The surface our binder covered was a face of a cold shock domain from Gammaproteobacteria: strands bearing exposed aromatic side chains, bordered by charged loops.

The target sequence was: MQRGDEYQPSDNLGGGEKTGSISDMVYSKGYGFIYSPGFDDNIFFHASGVEDNLFNDLHEGMDVCFSVERGNRGLVATGVKKV

The starting binder, a 94-residue minibinder, was: SLRGLARRLRRARRTDRREAANLADEFADRILRALDREAARRLVRVLRRGIRRGSIPKVQIAYTVQYNLDVEPSEEEVELIYEALARRVLERSR

Here is the predicted structure of the unmutated complex.
């Protein structure tokens, strides 16, 4: 029986690590977007938010893990790395 | 300027349907030509998905415009961009 449950989707900003897949990459400009099922919009990330300077190793469809923070125009992924 | 064209389009949408269509076409053309080619292809793909899902990809539009055109669009401008580009995408899907 669940009496105080919780936490599900509207609080996807929890400090824990998230997972998703790369939805789009724009290598010439150094950014991309991630699909993650718990989020209403794709999540923006910049090359500077990718671990170990491995942005150019990422491609569409690849599974990644990341942290989320709120940016000026929506959510931003940081700590992006391959799963 | 793209902002000036957006303002003219917004005004025309309320007063002159034919002018609004012409301005929307010009607006879409200028945005797509100003974007880096890779960014433009990706934005069109995102728009196609949004149309199929019935959702406006506001965050993707806003960040694409910001990082390619060095302009911080207002929420209203993002909607105008979506409408102009979505119309263009639907015409080309044929």
């Amino acid at each position: 029986m669940q009496r105080g449950d919780e936490y599900q989707p509207s609080d996807n900003l929890g400090g824990g690590e998230k997972t998703g897949s790369i939805s789009d990459m724009v290598y010439s400009k150094g950014y991309g977007f991630i699909y993650s099922p718990g989020f209403d919009d794709n999540i923006f990330f910049h090359a500077s938010g990718v671990e170990d300077n491995l942005f150019n190793d990422l491609h569409e469809g690849m599974d990644v893990c990341f942290s989320v923070e709120r940016g000026n125009r929506g959510l931003v992924a940081t700590g992006v790395k391959k799963v | 300027s793209l902002r000036g064209l957006a303002r003219r389009l917004r005004r025309a949408r309320r007063t002159d349907r034919r002018e609004a269509a012409n301005l929307a076409d010009e607006f879409a053309d200028r945005i797509l030509r100003a974007l880096d080619r890779e960014a433009a292809r990706r934005l069109v793909r995102v728009l196609r998905r949004g149309i199929r899902r019935g959702s406006i990809p506001k965050v993707q539009i806003a960040y694409t415009v910001q990082y390619n055109l060095d302009v911080e669009p207002s929420e209203e401008e993002v909607e105008l961009i979506y409408e102009a580009l979505a119309r263009r995408v639907l015409e080309r899907s044929r």

Binder helix 3 ran along the target's D24 to S28, while helix 4 covered the target's Y31, F33 and F44. Nothing was measured at the bench; every structure and every effect on binding came from a model. Each candidate carried swaps in the binder and was compared with the running best, initially the starting design.

With Y67→F, the predicted verdict for binding was impairment. The tyrosine, on helix 4, had rested against target Y31, F44 and H46, and the variant could not be placed with confidence. Only a hydroxyl was removed, so polarity may have mattered here, though the contacts did not show why.

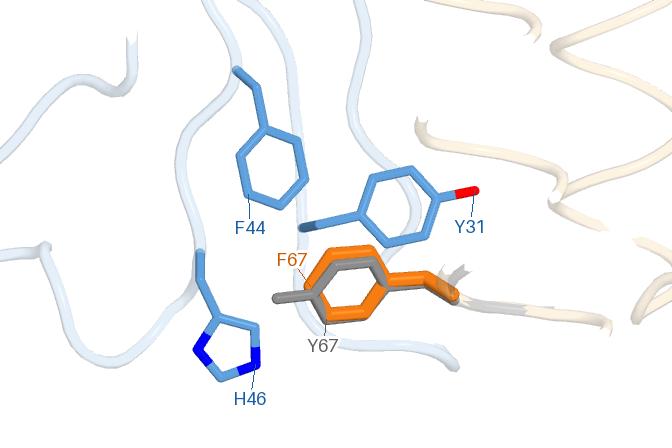
Y67→F beside target Y31, F44 and H46, with the old side chain gray, the new one orange and target residues blue. Here and below, any dashes link polar atoms that lie close in one sampled model; a bond that most other predictions lack is treated as absent in the text.

The modelled interaction between the target and the E38→F, A39→Y, Q60→G variant suffered badly. Binder E38 had hydrogen-bonded to target Y27 and S28, and binder Q60 to target D24 and N42. Neither replacement side chain could do that, and no reliable arrangement emerged.

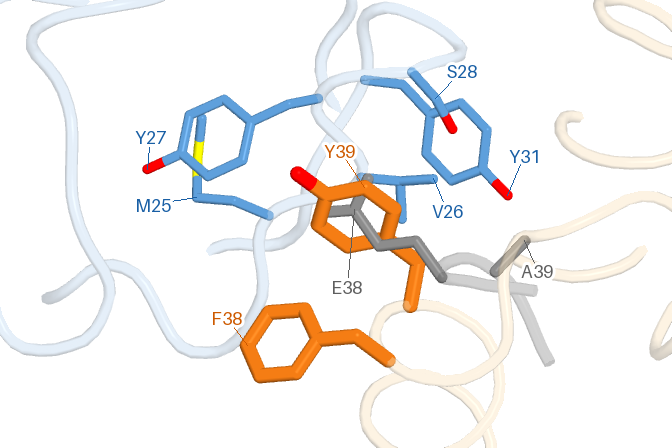
A39→Y and E38→F near target V26, Y27, S28 and Y31.

The V59→Q variant roughly kept the predicted strength of the running best. On helix 4, valine had leaned on target D41; glutamine hydrogen-bonded to D41 and the target's L75 backbone. Binder Q60 lost its bond to target N42, perhaps offsetting those gains, and valine stayed.

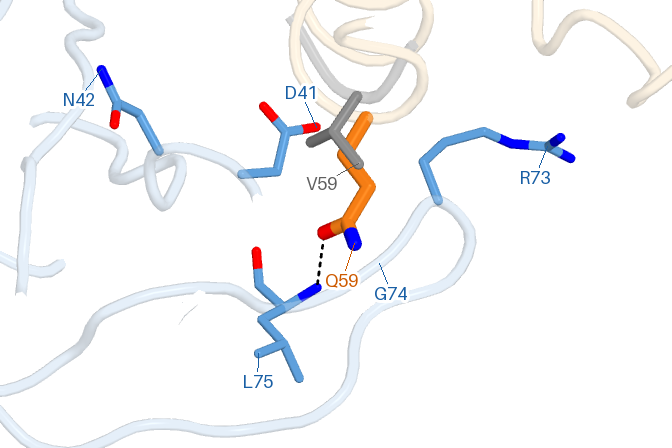
V59→Q among target D41, N42, G74 and L75.

I81→L left the binder's computed hold on the target looser. This helix 5 position had made no lasting contact, so the interface offered no explanation for the result or the uncertain placement. The binder's own packing may have been disturbed.

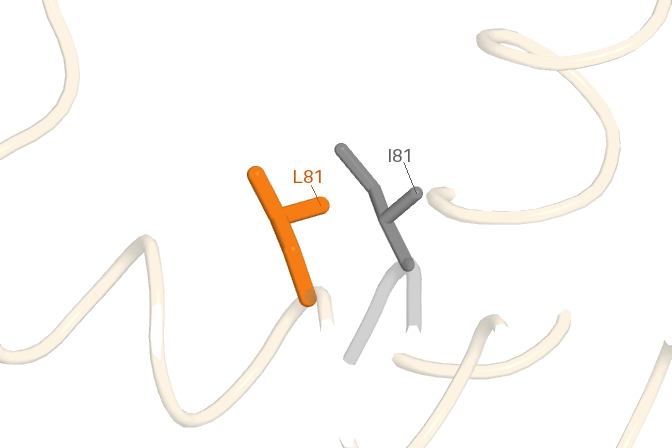
I81→L, with no target residue close enough to draw.

Next, R45→Y, Q60→F and N68→E together lowered predicted binding. They removed the side chains that had formed a salt bridge to target E60 and hydrogen bonds to target D24, N42 and Y31. Without a trustworthy complex, the losses could not be told apart.

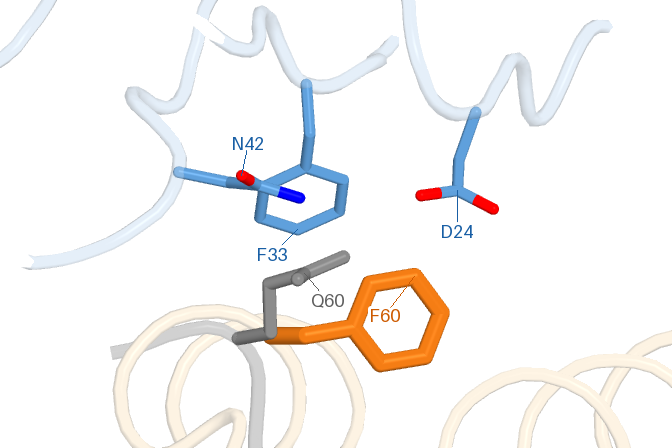
Q60→F beside target D24, F33 and N42.

When A39→F, R45→M and R53→Q were introduced on helix 3, the computed verdict was impairment, and the placement was uncertain. Methionine could not keep the salt bridge to target E60, and phenylalanine may have crowded target V26 and Y31, which alanine had only grazed.

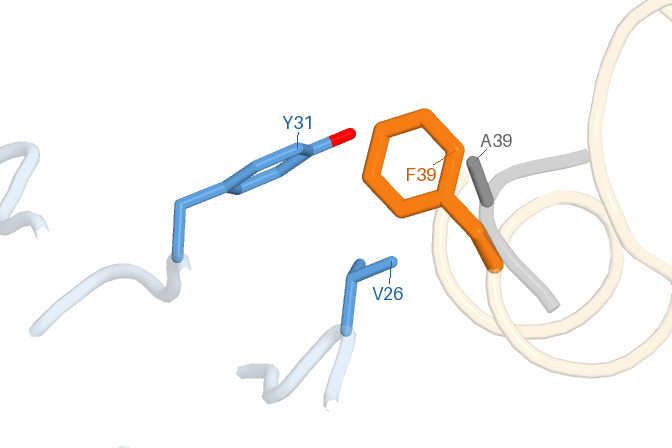
A39→F near target V26 and Y31, with the variant laid onto the earlier design's pose.

The predicted interaction between the target and the I56→D variant suffered. The isoleucine sat in a binder loop without persistent target contact, and the variant found no convincing fit. Putting a charge in place of a hydrophobic group might have unsettled the fold.

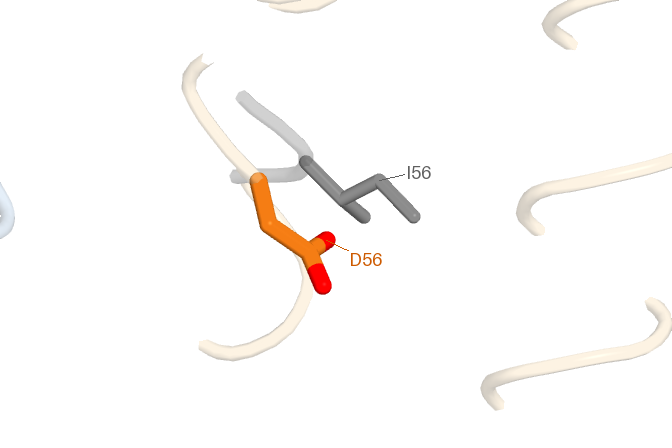
I56→D, with no target residue in drawing range.

The variant carrying E38→D, R42→I and R49→K about matched the running best in modelled strength. Along helix 3, the shorter aspartate lost the hydrogen bonds to target Y27 and S28, while isoleucine traded the salt bridge with target E60 for packing on target D24 and F33. Lysine paired with target D41 instead of D24. Gains and losses apparently balanced, and none of these swaps was kept.

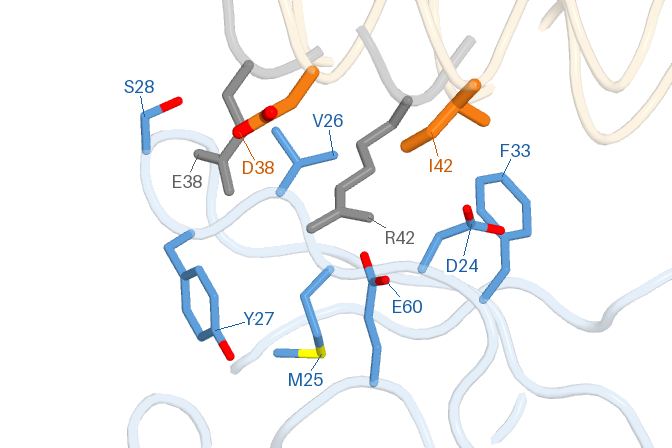
R42→I and E38→D near target D24, V26, S28, F33 and E60.

R42→Y left the predicted hold looser. Arginine had lain on target V26, bonded to the target's M25 backbone and paired with target E60. No dependable complex emerged with tyrosine, whose rigid ring may have been too bulky there.

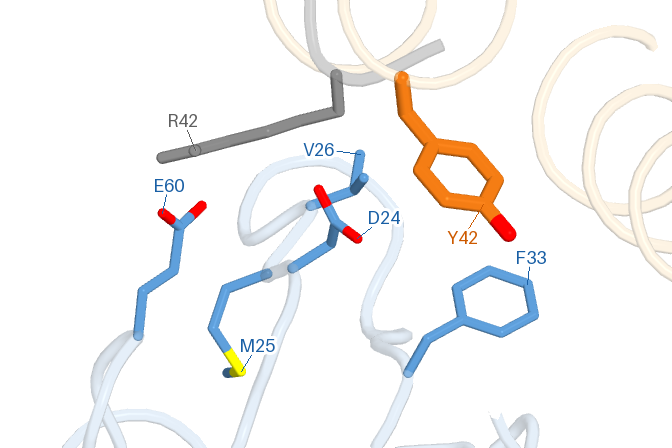
R42→Y among target D24, M25, V26, F33 and E60.

Together, E19→R, K58→P and Y67→E raised computed binding. Position 19, on helix 2, stayed clear of the target, and the proline at the start of helix 4 newly touched target D41. Glutamate kept the packing on target Y31 and F44 but gave up H46, so position 67 did not require a ring. Binder Y63 and Q66 also gained hydrogen bonds to target G74 and N72, respectively. No single swap could be credited, and all three entered the running best.

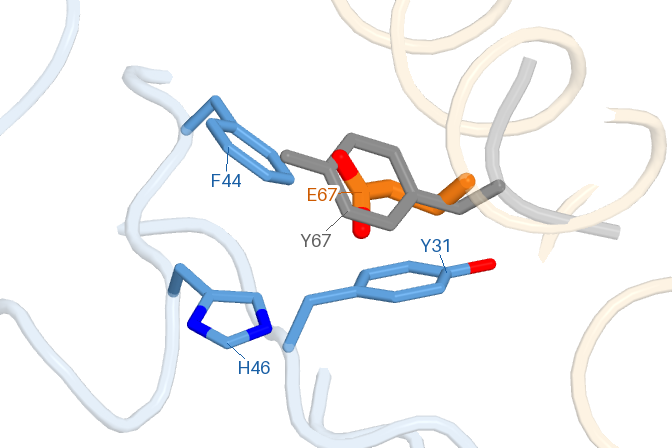
Y67→E beside target Y31, F44 and H46.

With R42→Q added, the predicted verdict was a large improvement. Glutamine gave up arginine's salt bridge with target E60 but kept its contact with V26, packed against target D24 and Y31, and hydrogen-bonded to Y31. Binder R49 also regained a salt bridge with target D24. A neutral amide of this length seemed to suit a site that was partly acidic and partly aromatic. This candidate became the running best.

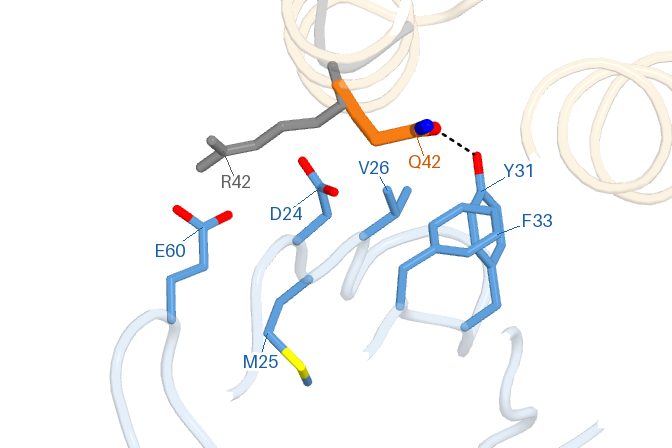
R42→Q among target D24, V26, Y31, F33 and E60.

The modelled interaction between the target and the N68→S variant suffered. Serine, on helix 4, kept the hydrogen bond to target Y31 but lost asparagine's packing on target K29. Binder Q42 also let go of Y31, suggesting that the two amides worked together around that tyrosine.

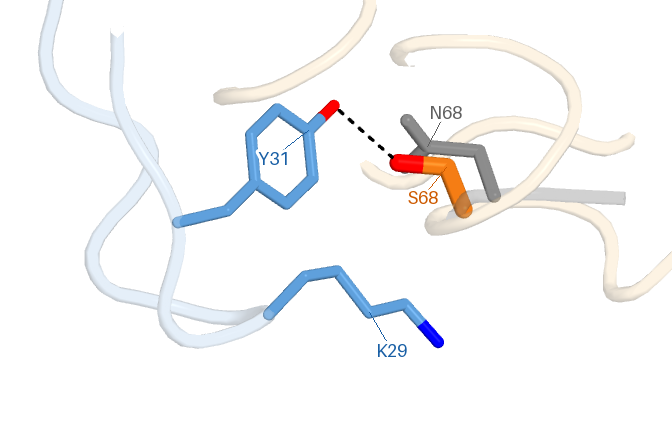
N68→S beside target K29 and Y31.

The V59→Q, N68→S, E72→P variant lost predicted strength against the running best. Glutamine reached the target's L75 backbone but dropped valine's contact with target R73, and the loop proline forfeited a hydrogen bond to target N72. Serine scarcely reached target K29 or Y31, and binder Q42 again lost Y31, as it had with N68→S alone.

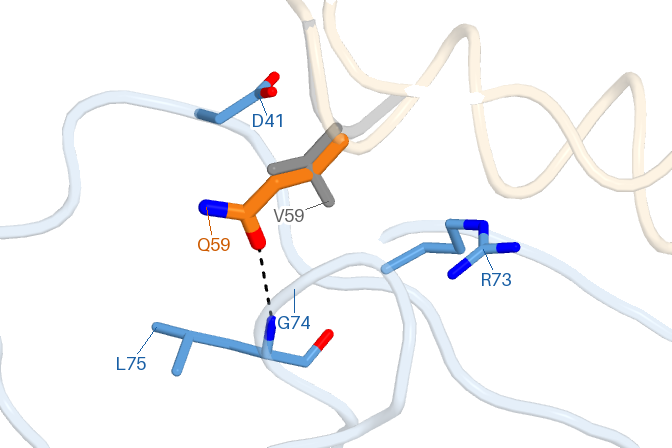
V59→Q among target D41, R73, G74 and L75.

Q42→N, R45→M and Q66→M left the computed hold looser. The shorter asparagine bonded to target D24 and no longer reached Y31. The methionines gave up salt bridges to target D24 and E60 at position 45 and a hydrogen bond to target N72 at position 66. New bonds from binder Q60 apparently did not compensate.

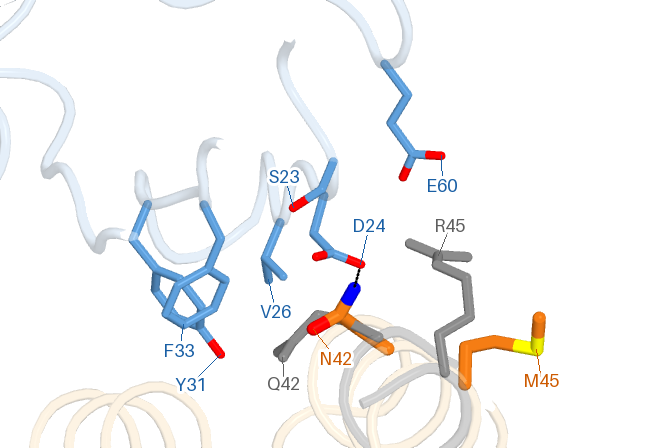
Q42→N and R45→M near target D24, V26, Y31 and E60.

On its own, A39→L lowered predicted binding sharply, leaving no credible placement. The alanine on helix 3 had merely brushed target V26 and Y31. That light contact probably marked a tight gap with no room for leucine.

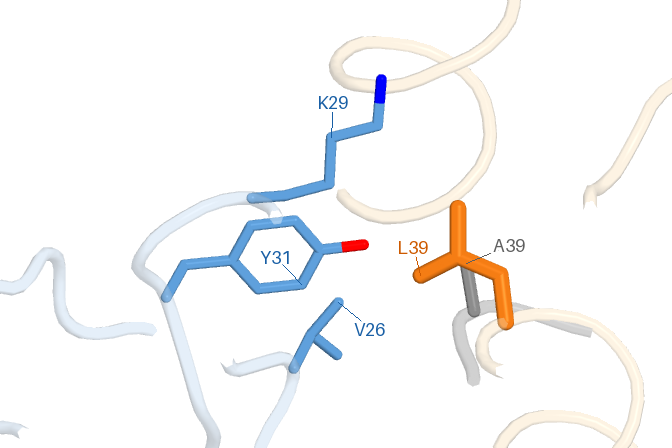
A39→L beside target V26, K29 and Y31.

For E38→L, A39→L and E67→Q, the modelled verdict was severe impairment, with the complex unresolved. Leucine at 38 could not hydrogen-bond to target Y27 and S28, and glutamine removed the charge beside target Y31 and F44. But A39→L had been very costly alone, so this said little about the other swaps.

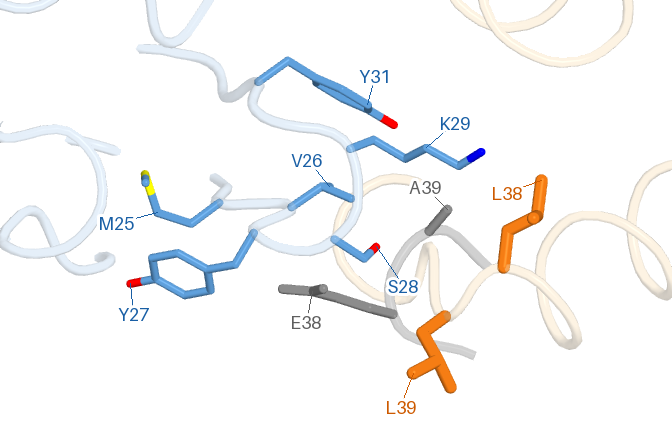
E38→L and A39→L near target V26, Y27, S28 and Y31, with the variant laid onto the earlier design's pose.

The predicted interaction between the target and the A62→G, Q66→L, P73→S variant suffered greatly. All three original residues had touched target R73, and Q66 had also bonded to target N72. The variant's position was uncertain; glycine and serine may have made helix 4 and the following loop too flexible.

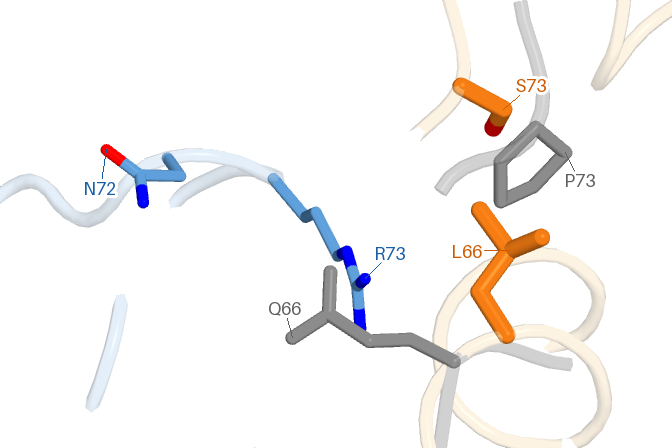
Q66→L and P73→S beside target N72 and R73.

The Q42→D, R45→I, Y63→W variant lost much of the running best's computed strength. Aspartate put a negative charge near target D24 and E60, just as isoleucine removed the salt bridges to them. Tryptophan still packed on target F33 and F44 but lacked tyrosine's hydrogen bonds to the target's N72–G74 backbone. Any of these could have contributed.

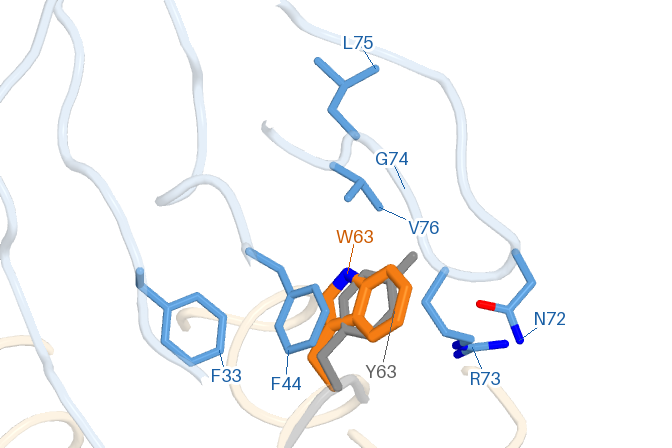
Y63→W among target F33, F44, N72, R73 and G74.

P58→N, V59→Y and N68→Y left the predicted hold far looser. Proline had sat lightly by target D41, valine against target D41, R73 and G74, and asparagine against target K29 and Y31. The tyrosines may have overfilled those sites, though there was no reliable structure to show it.

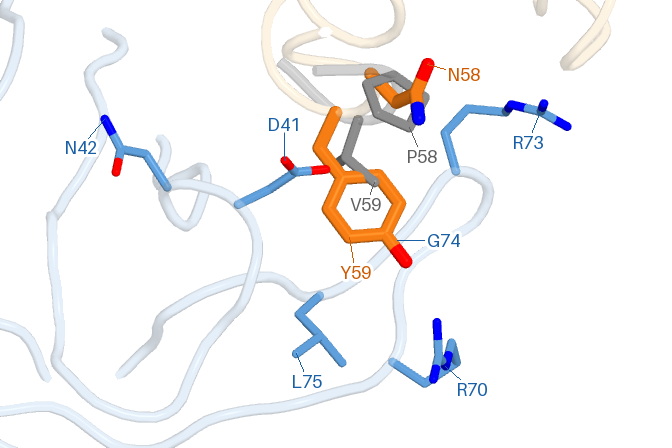
V59→Y and P58→N near target D41, R73, G74 and L75.

The overall best therefore carried E19→R, R42→Q, K58→P and Y67→E. It was predicted to bind far better than the starting design, with a confidently modelled interface.

Its sequence was: SLRGLARRLRRARRTDRRRAANLADEFADRILRALDREAARQLVRVLRRGIRRGSIPPVQIAYTVQENLDVEPSEEEVELIYEALARRVLERSR

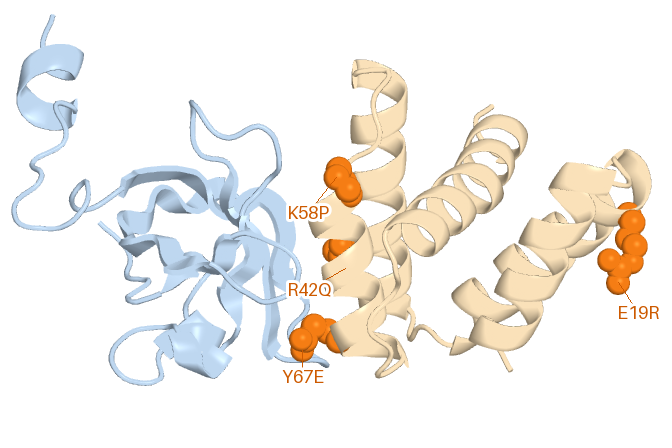
The final complex, with the target pale blue, the binder pale orange and side chains differing from the start as orange spheres.

So what did this target want from a binder? Most clearly, the predictions favored glutamine at 42 and asparagine at 68, both hydrogen-bonded to target Y31, with a small alanine at 39 close by. They also favored keeping glutamate at 38 against target Y27 and S28, and arginines at 45 and 49 facing the target's acidic D24 and E60. On helix 4, Y63 covered target F33 and F44 while bonding to the N72–G74 backbone, supported by compact V59 and A62 and polar Q60, Q66 and E67. Most of those positions changed only in combination, so their individual needs were less certain.

The predictions argued against bulk at 39, tyrosine at 42, serine at 68 and phenylalanine at 67, and more tentatively against negative charge beside target D24 and E60. They also favored leaving the binder's I56 and I81 alone, although neither made steady contact with the target.